The starting design is an antibody Fv modelled against a DUF952 domain-containing protein from an Alphaproteobacteria bacterium. Its loops lie across a helix, a strand and the adjoining loops of the target. All structures and binding effects described here are predictions, not experimental findings.

Target sequence: MRQFIAMNTFYHLAFFATWRAASRGKQYPGSPNNQRDGFVQLSPKTQVRASSSRHRVECDNILSAFIDAKRLEPNLRLEVSSSGKLFPHFYGKLPLDNALTVIPLLLDKEGQHEFPPDIPAPNNS

Starting design: VH: QVQLKQSGPGLVQPSQSLSITCTVSGFSLTKYEMHWVRQSPGKGLEWLGVIFPDGYADYNTPFTSRLSINKDNSKSQVFFKMNSLQSNDTAIYYCARVKFSSGTLEVYWGQGTLVTVSA VL: DILLTQSPVILSVSPGERVSFSCRASQSVDVWLHWYQQRTNGSPRLLIKYTTRSDDGIPSRFSGSGSGTDFTLSINSVESEDIADYYCQQSRFVPFTFGAGTKLELK

Backbone model:
């Protein structure tokens, strides 16, 4: 089996408006960029904090969705992203039932996003 | 300062239509969601629907066939229209400005409009 | 739709007592659970957002806790101005839903 089947959870950083608009149809189409590219970019747990820091600094309208990885096949492909690293890409609209947990990303005093302590930082920190 | 002022009729005959206007000031309707909630003795607080900044509206399922929410951004007005009222539609109807932002929730309520559907 | 069950229906307490309001969701709403106060003849007033965060201007005697399906609003020393109905509301899933409320009254 492929590497990402051994992972229980993938992560997605979404804008509130896009995620909430998708709730009626029960399927999330991705960000505007994802919709243009034809896939939803996910992150493994080791990369989701870096993705927040790289692309979402001081954004006050995002959330992190925690996605059940076992339900994503066969539409899931591991592909090189703009960062040069391999990321899971989900081809299609993401069923909202696959979101195990959905957490708003709060800004601290310095404008950085806070992840809850029990969110898998990959090291269980 | 943010204000939401509601208008509309207080007494409605059965099977007639209800129209409520929510006039806002202190913010732009192009930046905020406007929600509608009613409160009745029988069902308590019920979420009815929302109109998004871009003008799309979404409705709670029981109301989809008889409720429409529209707005005029230039007049700072949101329009609530519901058809085919019955006695169990007697309630206080509220408009509300809502903002979600990184775990921030801001809610400003209108004063409410009491709507009585005569028996 | 997500059912929010509030208990008890009525809380009768003396001034200065600690009181807790319970809200149980029919399925997990994560932290997307909010609490409102409504005084007689008033509009609802947001108290606690995202389970634990006080809205601006809310007295420090109000606090919230819980996650998932079990949530609690607490007042650590009840004052006469706290006489009101209290509602929980979830925003994890559309349609948004409210609990039926808990009435707080003084003995």
């Amino acid at each position: 089996m492929r590497q990402f089947i051994a992972m229980n959870t993938f992560y997605h950083l979404a804008f509130f408006a896009t995620w909430r608009a998708a709730s009626r149809g029960k399927q999330y189409p991705g960000s505007p960029n994802n919709q243009r590219d034809g896939f939803v970019q996910l992150s493994p747990k080791t990369q989701v904090r870096a993705s927040s820091s790289r692309h979402r600094v001081e954004c006050d309208n995002i959330l992190s969705a925690f996605i059940d990885a076992k339900r994503l096949e066969p539409n899931l492909r591991l592909e090189v992203s703009s960062s040069g690293k391999l990321f899971p890409h989900f081809y299609g609209k993401l069923p909202l039932d696959n979101a195990l947990t959905v957490i708003p990303l709060l800004l601290d005093k310095e404008g950085q996003h806070e992840f809850p302590p029990d969110i898998p930082a990959p090291n269980n920190s | 300062q943010v204000q939401l002022k509601q208008s509309g009729p207080g007494l409605v005959q059965p099977s007639q239509s209800l129209s409520i206007t929510c006039t806002v000031s202190g913010f732009s309707l192009t930046k905020y969601e406007m929600h509608w909630v009613r409160q009745s003795p029988g069902k308590g607080l019920e979420w009815l629907g929302v109109i998004f900044p871009d003008g799309y509206a979404d409705y709670n399922t029981p109301f989809t066939s008889r409720l429409s929410i529209n707005k005029d951004n230039s007049k700072s007005q949101v329009f609530f229209k519901m058809n085919s009222l019955q006695s169990n539609d007697t309630a206080i109807y509220y408009c509300a400005r809502v903002k979600f932002s990184s775990g921030t929730l801001e809610v400003y309520w209108g004063q409410g409009t009491l709507v009585t559907v005569s028996a | 739709d997500i059912l929010l069950t509030q208990s008890p229906v009525i809380l009768s307490v003396s001034p200065g007592e600690r009181v807790s309001f319970s809200c149980r969701a029919s399925q997990s709403v994560d932290v997307w659970l909010h609490w409102y106060q409504q005084r007689t003849n008033g509009s609802p007033r947001l108290l606690i957002k995202y389970t634990t965060r006080s809205d601006d201007g809310i007295p420090s005697r109000f606090s919230g806790s819980g996650s998932g399906t079990d949530f609690t609003l607490s007042i650590n020393s009840v004052e006469s101005e706290d006489i009101a109905d209290y509602y929980c509301q979830q925003s994890r899933f559309v349609p948004f839903t409210f609990g039926a409320g808990t009435k707080l009254e003084l003995k």

Numbering is sequential along each chain and follows no antibody scheme. Binder residues are marked VH or VL.

On the target helix, Arg20 and Arg24 form salt bridges with VH Glu33 and VH Asp58, respectively. VL Trp32 lies against target Phe16 and the strand from Val102 to Pro104, while CDR-H3 hydrogen-bonds to the target backbone at Asp60 and Leu105. Each variant is made from the incumbent, the best design so far, and compared with it.

## VH F100D/S102D

VH Phe100 rests on target Phe16 and Arg20, and VH Ser102 hydrogen-bonds to the backbone of Asp60 and Leu105. Replacing both with aspartate is predicted to be neutral, and the starting design remains the incumbent. Both aspartates only graze target Phe16, with VH Asp100 also brushing Ala17. The contacts do not explain why these losses carry no apparent cost.

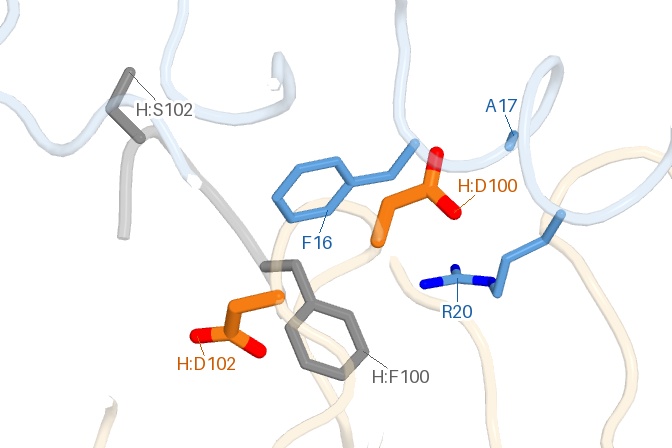
VH F100D/S102D, with the old binder laid onto the new pose, showing old side chains in gray, new ones in orange and target Phe16, Ala17 and Arg20 in blue. Each close-up shows one of several predicted models, with close polar atoms joined by dashes; the text goes by what most predictions agree on, which may be fewer bonds.

## VL V31F

VL Val31, which touches target Pro104, is enlarged to phenylalanine. The variant comes out behind in the prediction. It cannot be placed reliably on the target, so its contacts are unknown, but the ring may be too bulky for a space that accommodates valine.

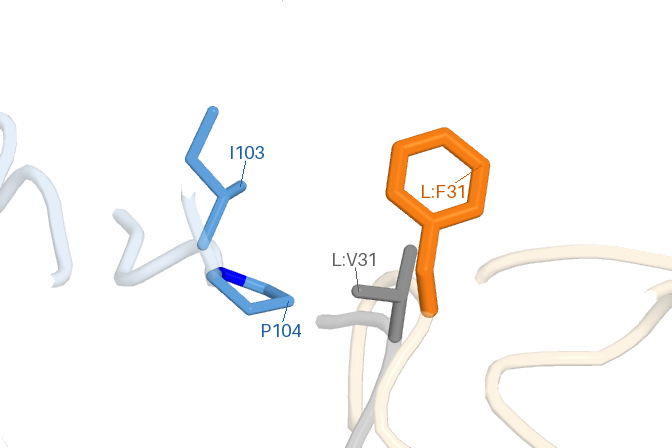
VL V31F beside target Ile103 and Pro104.

## VH S101Y / VL R92L

Tyrosine replaces VH Ser101, which hydrogen-bonds to the backbone of target Asp60. Leucine replaces VL Arg92, which bonds to the backbone of Ala99 and leans on Val102. Together they are predicted to be deleterious, and no dependable pose emerges. Loss of either backbone bond could be responsible.

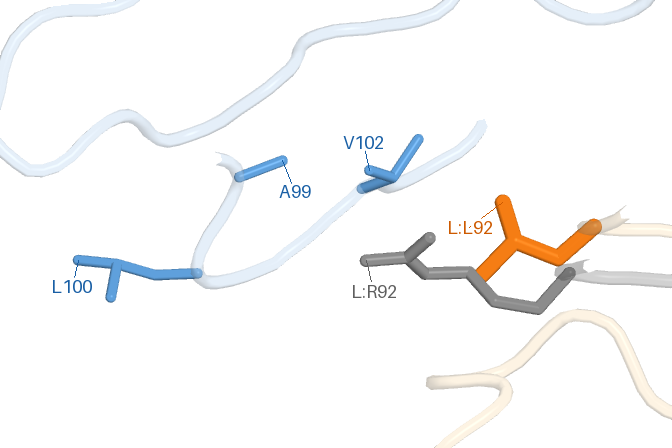
VL R92L with target Ala99, Leu100 and Val102.

## VL D30S

VL Asp30 sits against target Thr101 and hydrogen-bonds to the backbone of Val102. With serine in its place, the Fv is expected to be a weaker binder. Its binding geometry is uncertain, though the shorter, uncharged side chain may fit less well along the strand.

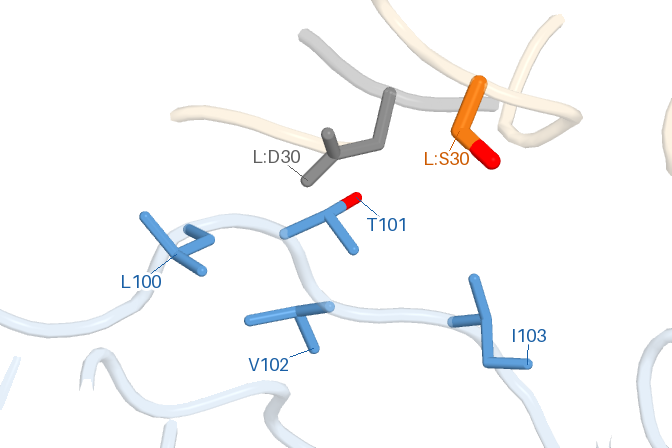
VL D30S alongside the target strand from Leu100 to Ile103.

## VL L33I

VL Leu33 in CDR-L1, which has no persistent contact with the target, becomes isoleucine. The substitution is predicted to be beneficial and joins the incumbent. Isoleucine makes no lasting contact either, so the effect is presumably indirect. Branching closer to the backbone might adjust how the loop presents neighbouring VL Trp32.

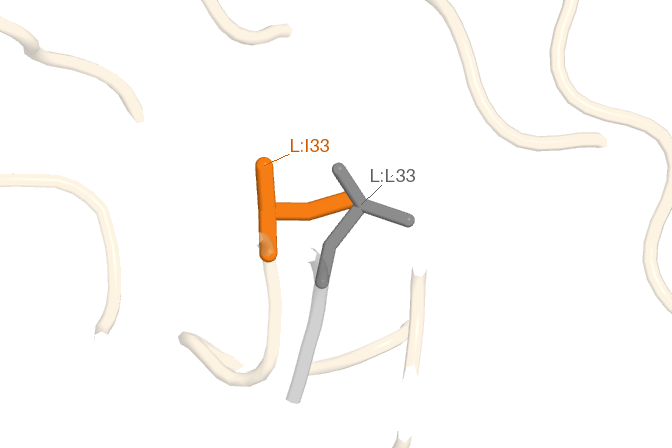
VL L33I, with no target residue close enough to be drawn.

## VH S101I / VL W32R

In the incumbent, VH Ser101 bonds to the backbone of target Asp60 and touches Asn61. VL Trp32 covers Phe16, Val102, Ile103 and Pro104 and bonds to the Val102 backbone. Changing them to isoleucine and arginine, respectively, is predicted to be strongly deleterious. The variant finds no convincing placement. A flexible cation is probably a poor substitute for an indole on this nonpolar patch, although the VH substitution may contribute.

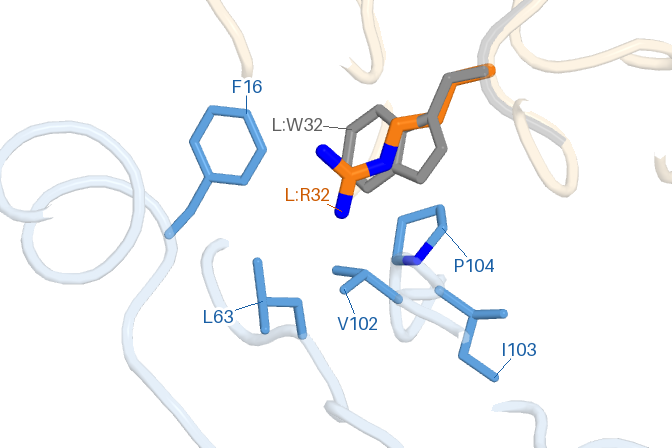
VL W32R, with the variant laid onto the earlier design's pose, among target Phe16, Leu63, Val102, Ile103 and Pro104.

## VH Y56W/F100I

VH Tyr56, lying against target Arg24, becomes tryptophan, while VH Phe100, against Phe16 and Arg20, becomes isoleucine. Weaker binding is expected, and the pose is unresolved. Aromatic faces pair well with arginine, so reshaping either contact could matter. Since VH Phe100 is lost without evident penalty in the double aspartate variant, its ring cannot be assumed essential.

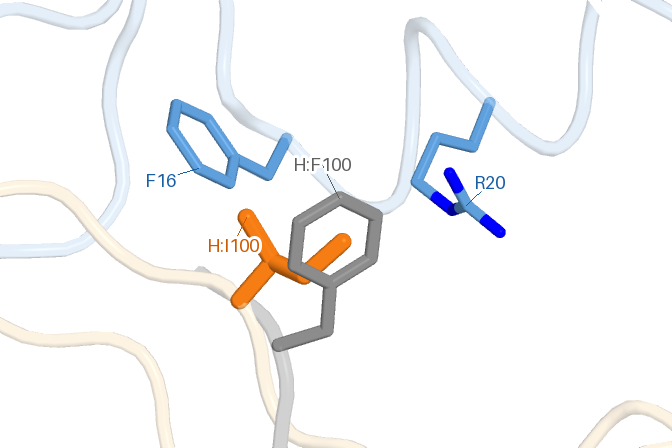
VH F100I next to target Phe16 and Arg20.

## VH Y56D / VL R53S

Aspartate takes the place of VH Tyr56 on target Arg24. Serine replaces VL Arg53, which rests on Leu106 and forms a salt bridge with Glu114. The prediction puts this variant far behind, with no trustworthy pose. Shortening both side chains plausibly removes support from two separate parts of the site at once.

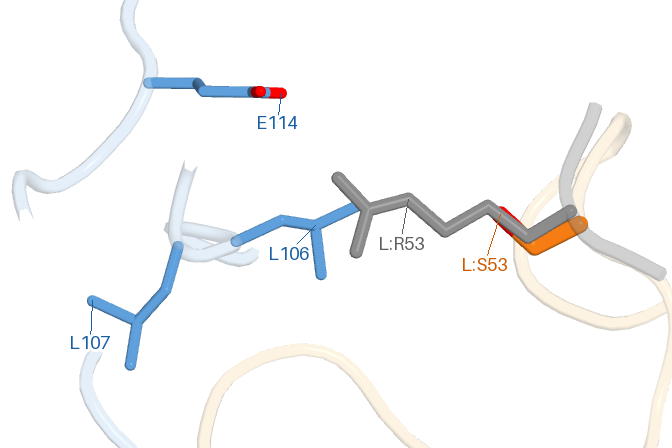
VL R53S with target Leu106, Leu107 and Glu114.

## VH K99Y / VL P95R

VH Lys99 in CDR-H3 becomes tyrosine, and VL Pro95 in CDR-L3 becomes arginine. Neither original residue touches the target consistently. The variant is expected to be a much stronger binder and becomes the incumbent, retaining VL L33I.

The new residues also lack steady target contacts, but others gain them. VH Glu33 now packs against target Arg20, VH Phe52 meets Arg24, and VH Asp54 forms a salt bridge with Arg24. Altered loop shape or packing may seat the Fv better on the helix, though neither substitution can be credited alone.

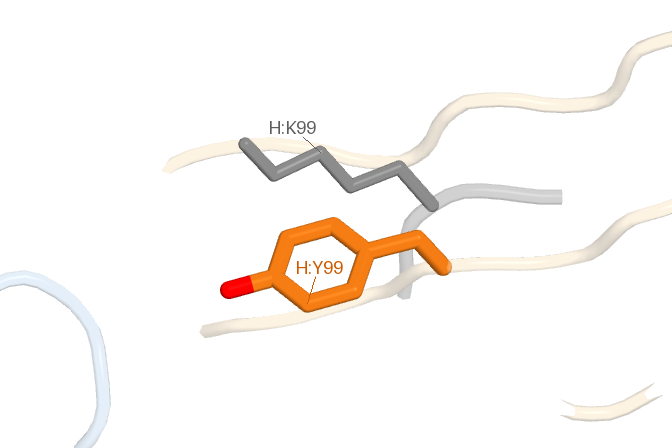
VH K99Y, with no target residue near enough to be shown.

## VH D54G / VL V94F

VH Asp54, the salt-bridge partner of target Arg24, becomes glycine. VL Val94, which contacts Ser23 and Arg24 and bonds through its backbone to Arg20, becomes phenylalanine. The pair is predicted to be deleterious. Phenylalanine keeps those contacts and adds packing on Arg20, but the salt bridge disappears and VH Phe52 leaves Arg24. CDR-H3 contacts also shift. The added surface apparently fails to repay the losses around Arg24.

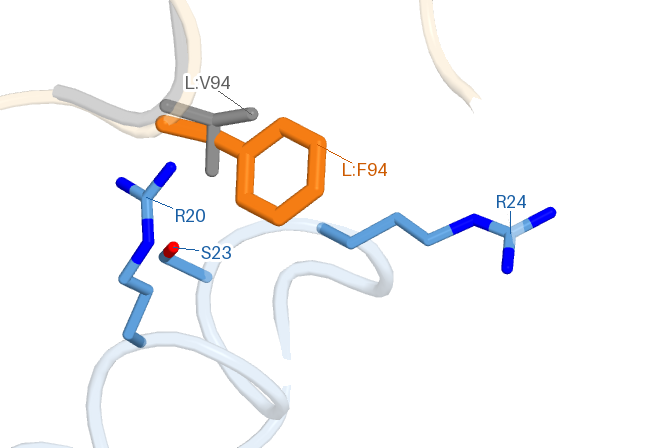
VL V94F beside target Arg20, Ser23 and Arg24.

## VL Y50R/F93W

Arginine replaces VL Tyr50, which lies on target Pro104 and Leu106, and tryptophan replaces VL Phe93, whose backbone bonds to Arg20. A much weaker binder is expected. Both positions keep their contacts, yet VL Trp32 loses target Leu63 and Val102, and VH Gly103 loses its backbone bond with Asp60. The cost may therefore come from disturbing other parts of the interface.

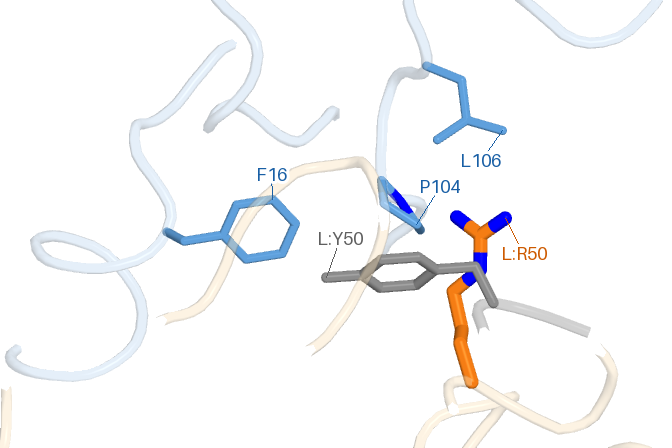
VL Y50R with target Phe16, Pro104 and Leu106.

## VL R53W/F96E

VL Arg53, now touching target Leu106 and bonding to the Leu107 backbone, becomes tryptophan. VL Phe96, which rests against Arg20, becomes glutamate. This variant comes out behind in the prediction. Tryptophan keeps the Leu106 contact without the hydrogen bond, glutamate scarcely reaches Arg20, and CDR-H3 and VL Trp32 lose some packing. An opposite charge near arginine seems insufficient without the geometry for a salt bridge.

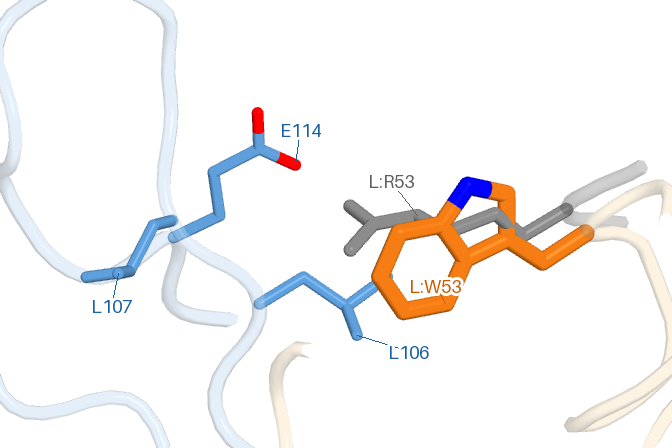
VL R53W near target Leu106, Leu107 and Glu114.

## VH Y56Q / VL D30N

Glutamine replaces VH Tyr56 on target Arg24. Asparagine replaces VL Asp30, which contacts Thr101 and Val102 and bonds to the latter's backbone. The combination is predicted to be deleterious. Glutamine still meets Arg24, whereas asparagine only skims the strand and loses the hydrogen bond. Together with VL D30S, this suggests a specific preference for aspartate, although the lost VH ring may also count.

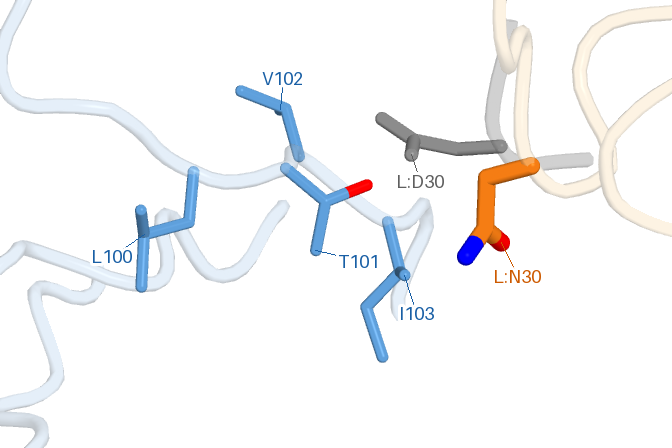
VL D30N beside target Leu100, Thr101, Val102 and Ile103.

## VH S101K / VL S91Y

VH Ser101, bonded to the target Asp60 backbone and touching Asn61, becomes lysine. VL Ser91, in marginal contact with Arg20, becomes tyrosine. The variant falls far behind in the prediction. Lysine lies against Asp60 without the hydrogen bond, and tyrosine finds no steady target partner. VH Ser102 also loses a bond to Asp60 and its packing on Phe16 and Pro104. Either larger side chain could be displacing CDR-H3.

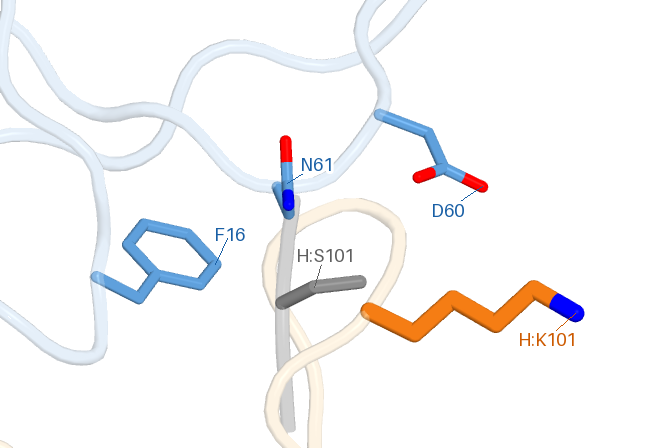
VH S101K with target Phe16, Asp60 and Asn61.

## VL V94A/F96G

VL Val94 contacts target Ser23 and Arg24 and bonds through its backbone to Arg20, on which VL Phe96 also rests. Trimming them to alanine and glycine is expected to weaken binding. Alanine makes only glancing contact and glycine no steady contact. VL Arg92 gains a bond to the target Ala99 backbone, but CDR-H3 and VL Trp32 lose contacts. CDR-L3 probably needs some bulk to stay seated on the helix.

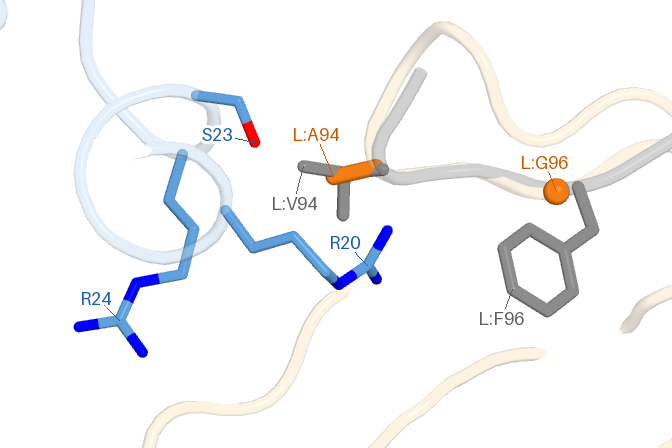
VL V94A/F96G with target Arg20, Ser23 and Arg24.

## VH G103A / VL Y50L

VH Gly103, which shares a backbone hydrogen bond with target Asp60, becomes alanine. VL Tyr50, on Pro104 and Leu106, becomes leucine. The predicted effect is neutral, so the incumbent stays. Alanine just brushes Leu106, leucine has no persistent contact, and CDR-H3 loses bonds to Asp60. VH Ser102, however, gains contact with target Asn61 and a bond to the Ile62 backbone, which may compensate.

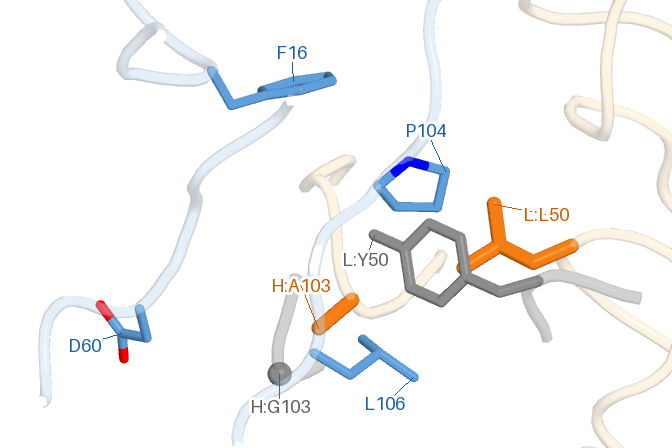
VL Y50L and VH G103A with target Phe16, Asp60, Pro104 and Leu106.

## The resulting design

The best design carries VH K99Y and VL L33I/P95R. It comes out far ahead of the start in the prediction, and its interface is modelled with moderate confidence.

Final design: VH: QVQLKQSGPGLVQPSQSLSITCTVSGFSLTKYEMHWVRQSPGKGLEWLGVIFPDGYADYNTPFTSRLSINKDNSKSQVFFKMNSLQSNDTAIYYCARVYFSSGTLEVYWGQGTLVTVSA VL: DILLTQSPVILSVSPGERVSFSCRASQSVDVWIHWYQQRTNGSPRLLIKYTTRSDDGIPSRFSGSGSGTDFTLSINSVESEDIADYYCQQSRFVRFTFGAGTKLELK

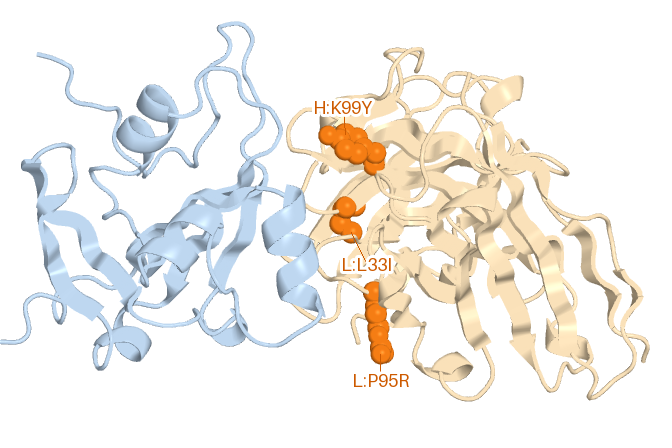
The whole final complex, with the target in pale blue, the binder in pale orange and the side chains that differ from the start as orange spheres.

## What the target wants

On the target helix, the predictions favor surrounding Arg20 and Arg24 with acidic and aromatic side chains. VH Glu33 and VH Asp54 supply salt bridges, while VH Phe52, VH Tyr56, VL Val94 and VL Phe96 supply packing. Variants that shrink these CDR-L3 side chains, or trade the ring at VH 56 or VL 96 for an acid, fall behind, though all involve paired substitutions.

Along the target strand, the favored arrangement is aspartate at VL 30, a compact valine at VL 31 and tryptophan at VL 32, with VL Arg53 reaching the loop beyond. Serine at VL 30 and phenylalanine at VL 31 are each disfavored alone. Near target Asp60, the predictions favor a small hydrogen-bonding residue at VH 101, since every variant enlarging it loses ground, always alongside another substitution. VH 100, VH 102, VH 103 and VL 50 tolerate certain paired changes without benefit.

The predicted gains all come from positions that border contact residues without steadily touching the target. The predictions thus favor keeping VL Ile33, VH Tyr99 and VL Arg95 as support, preserving the acids and rings that meet the target, and avoiding extra bulk at VL 31 and VH 101 or arginine at VL 32 and VL 50.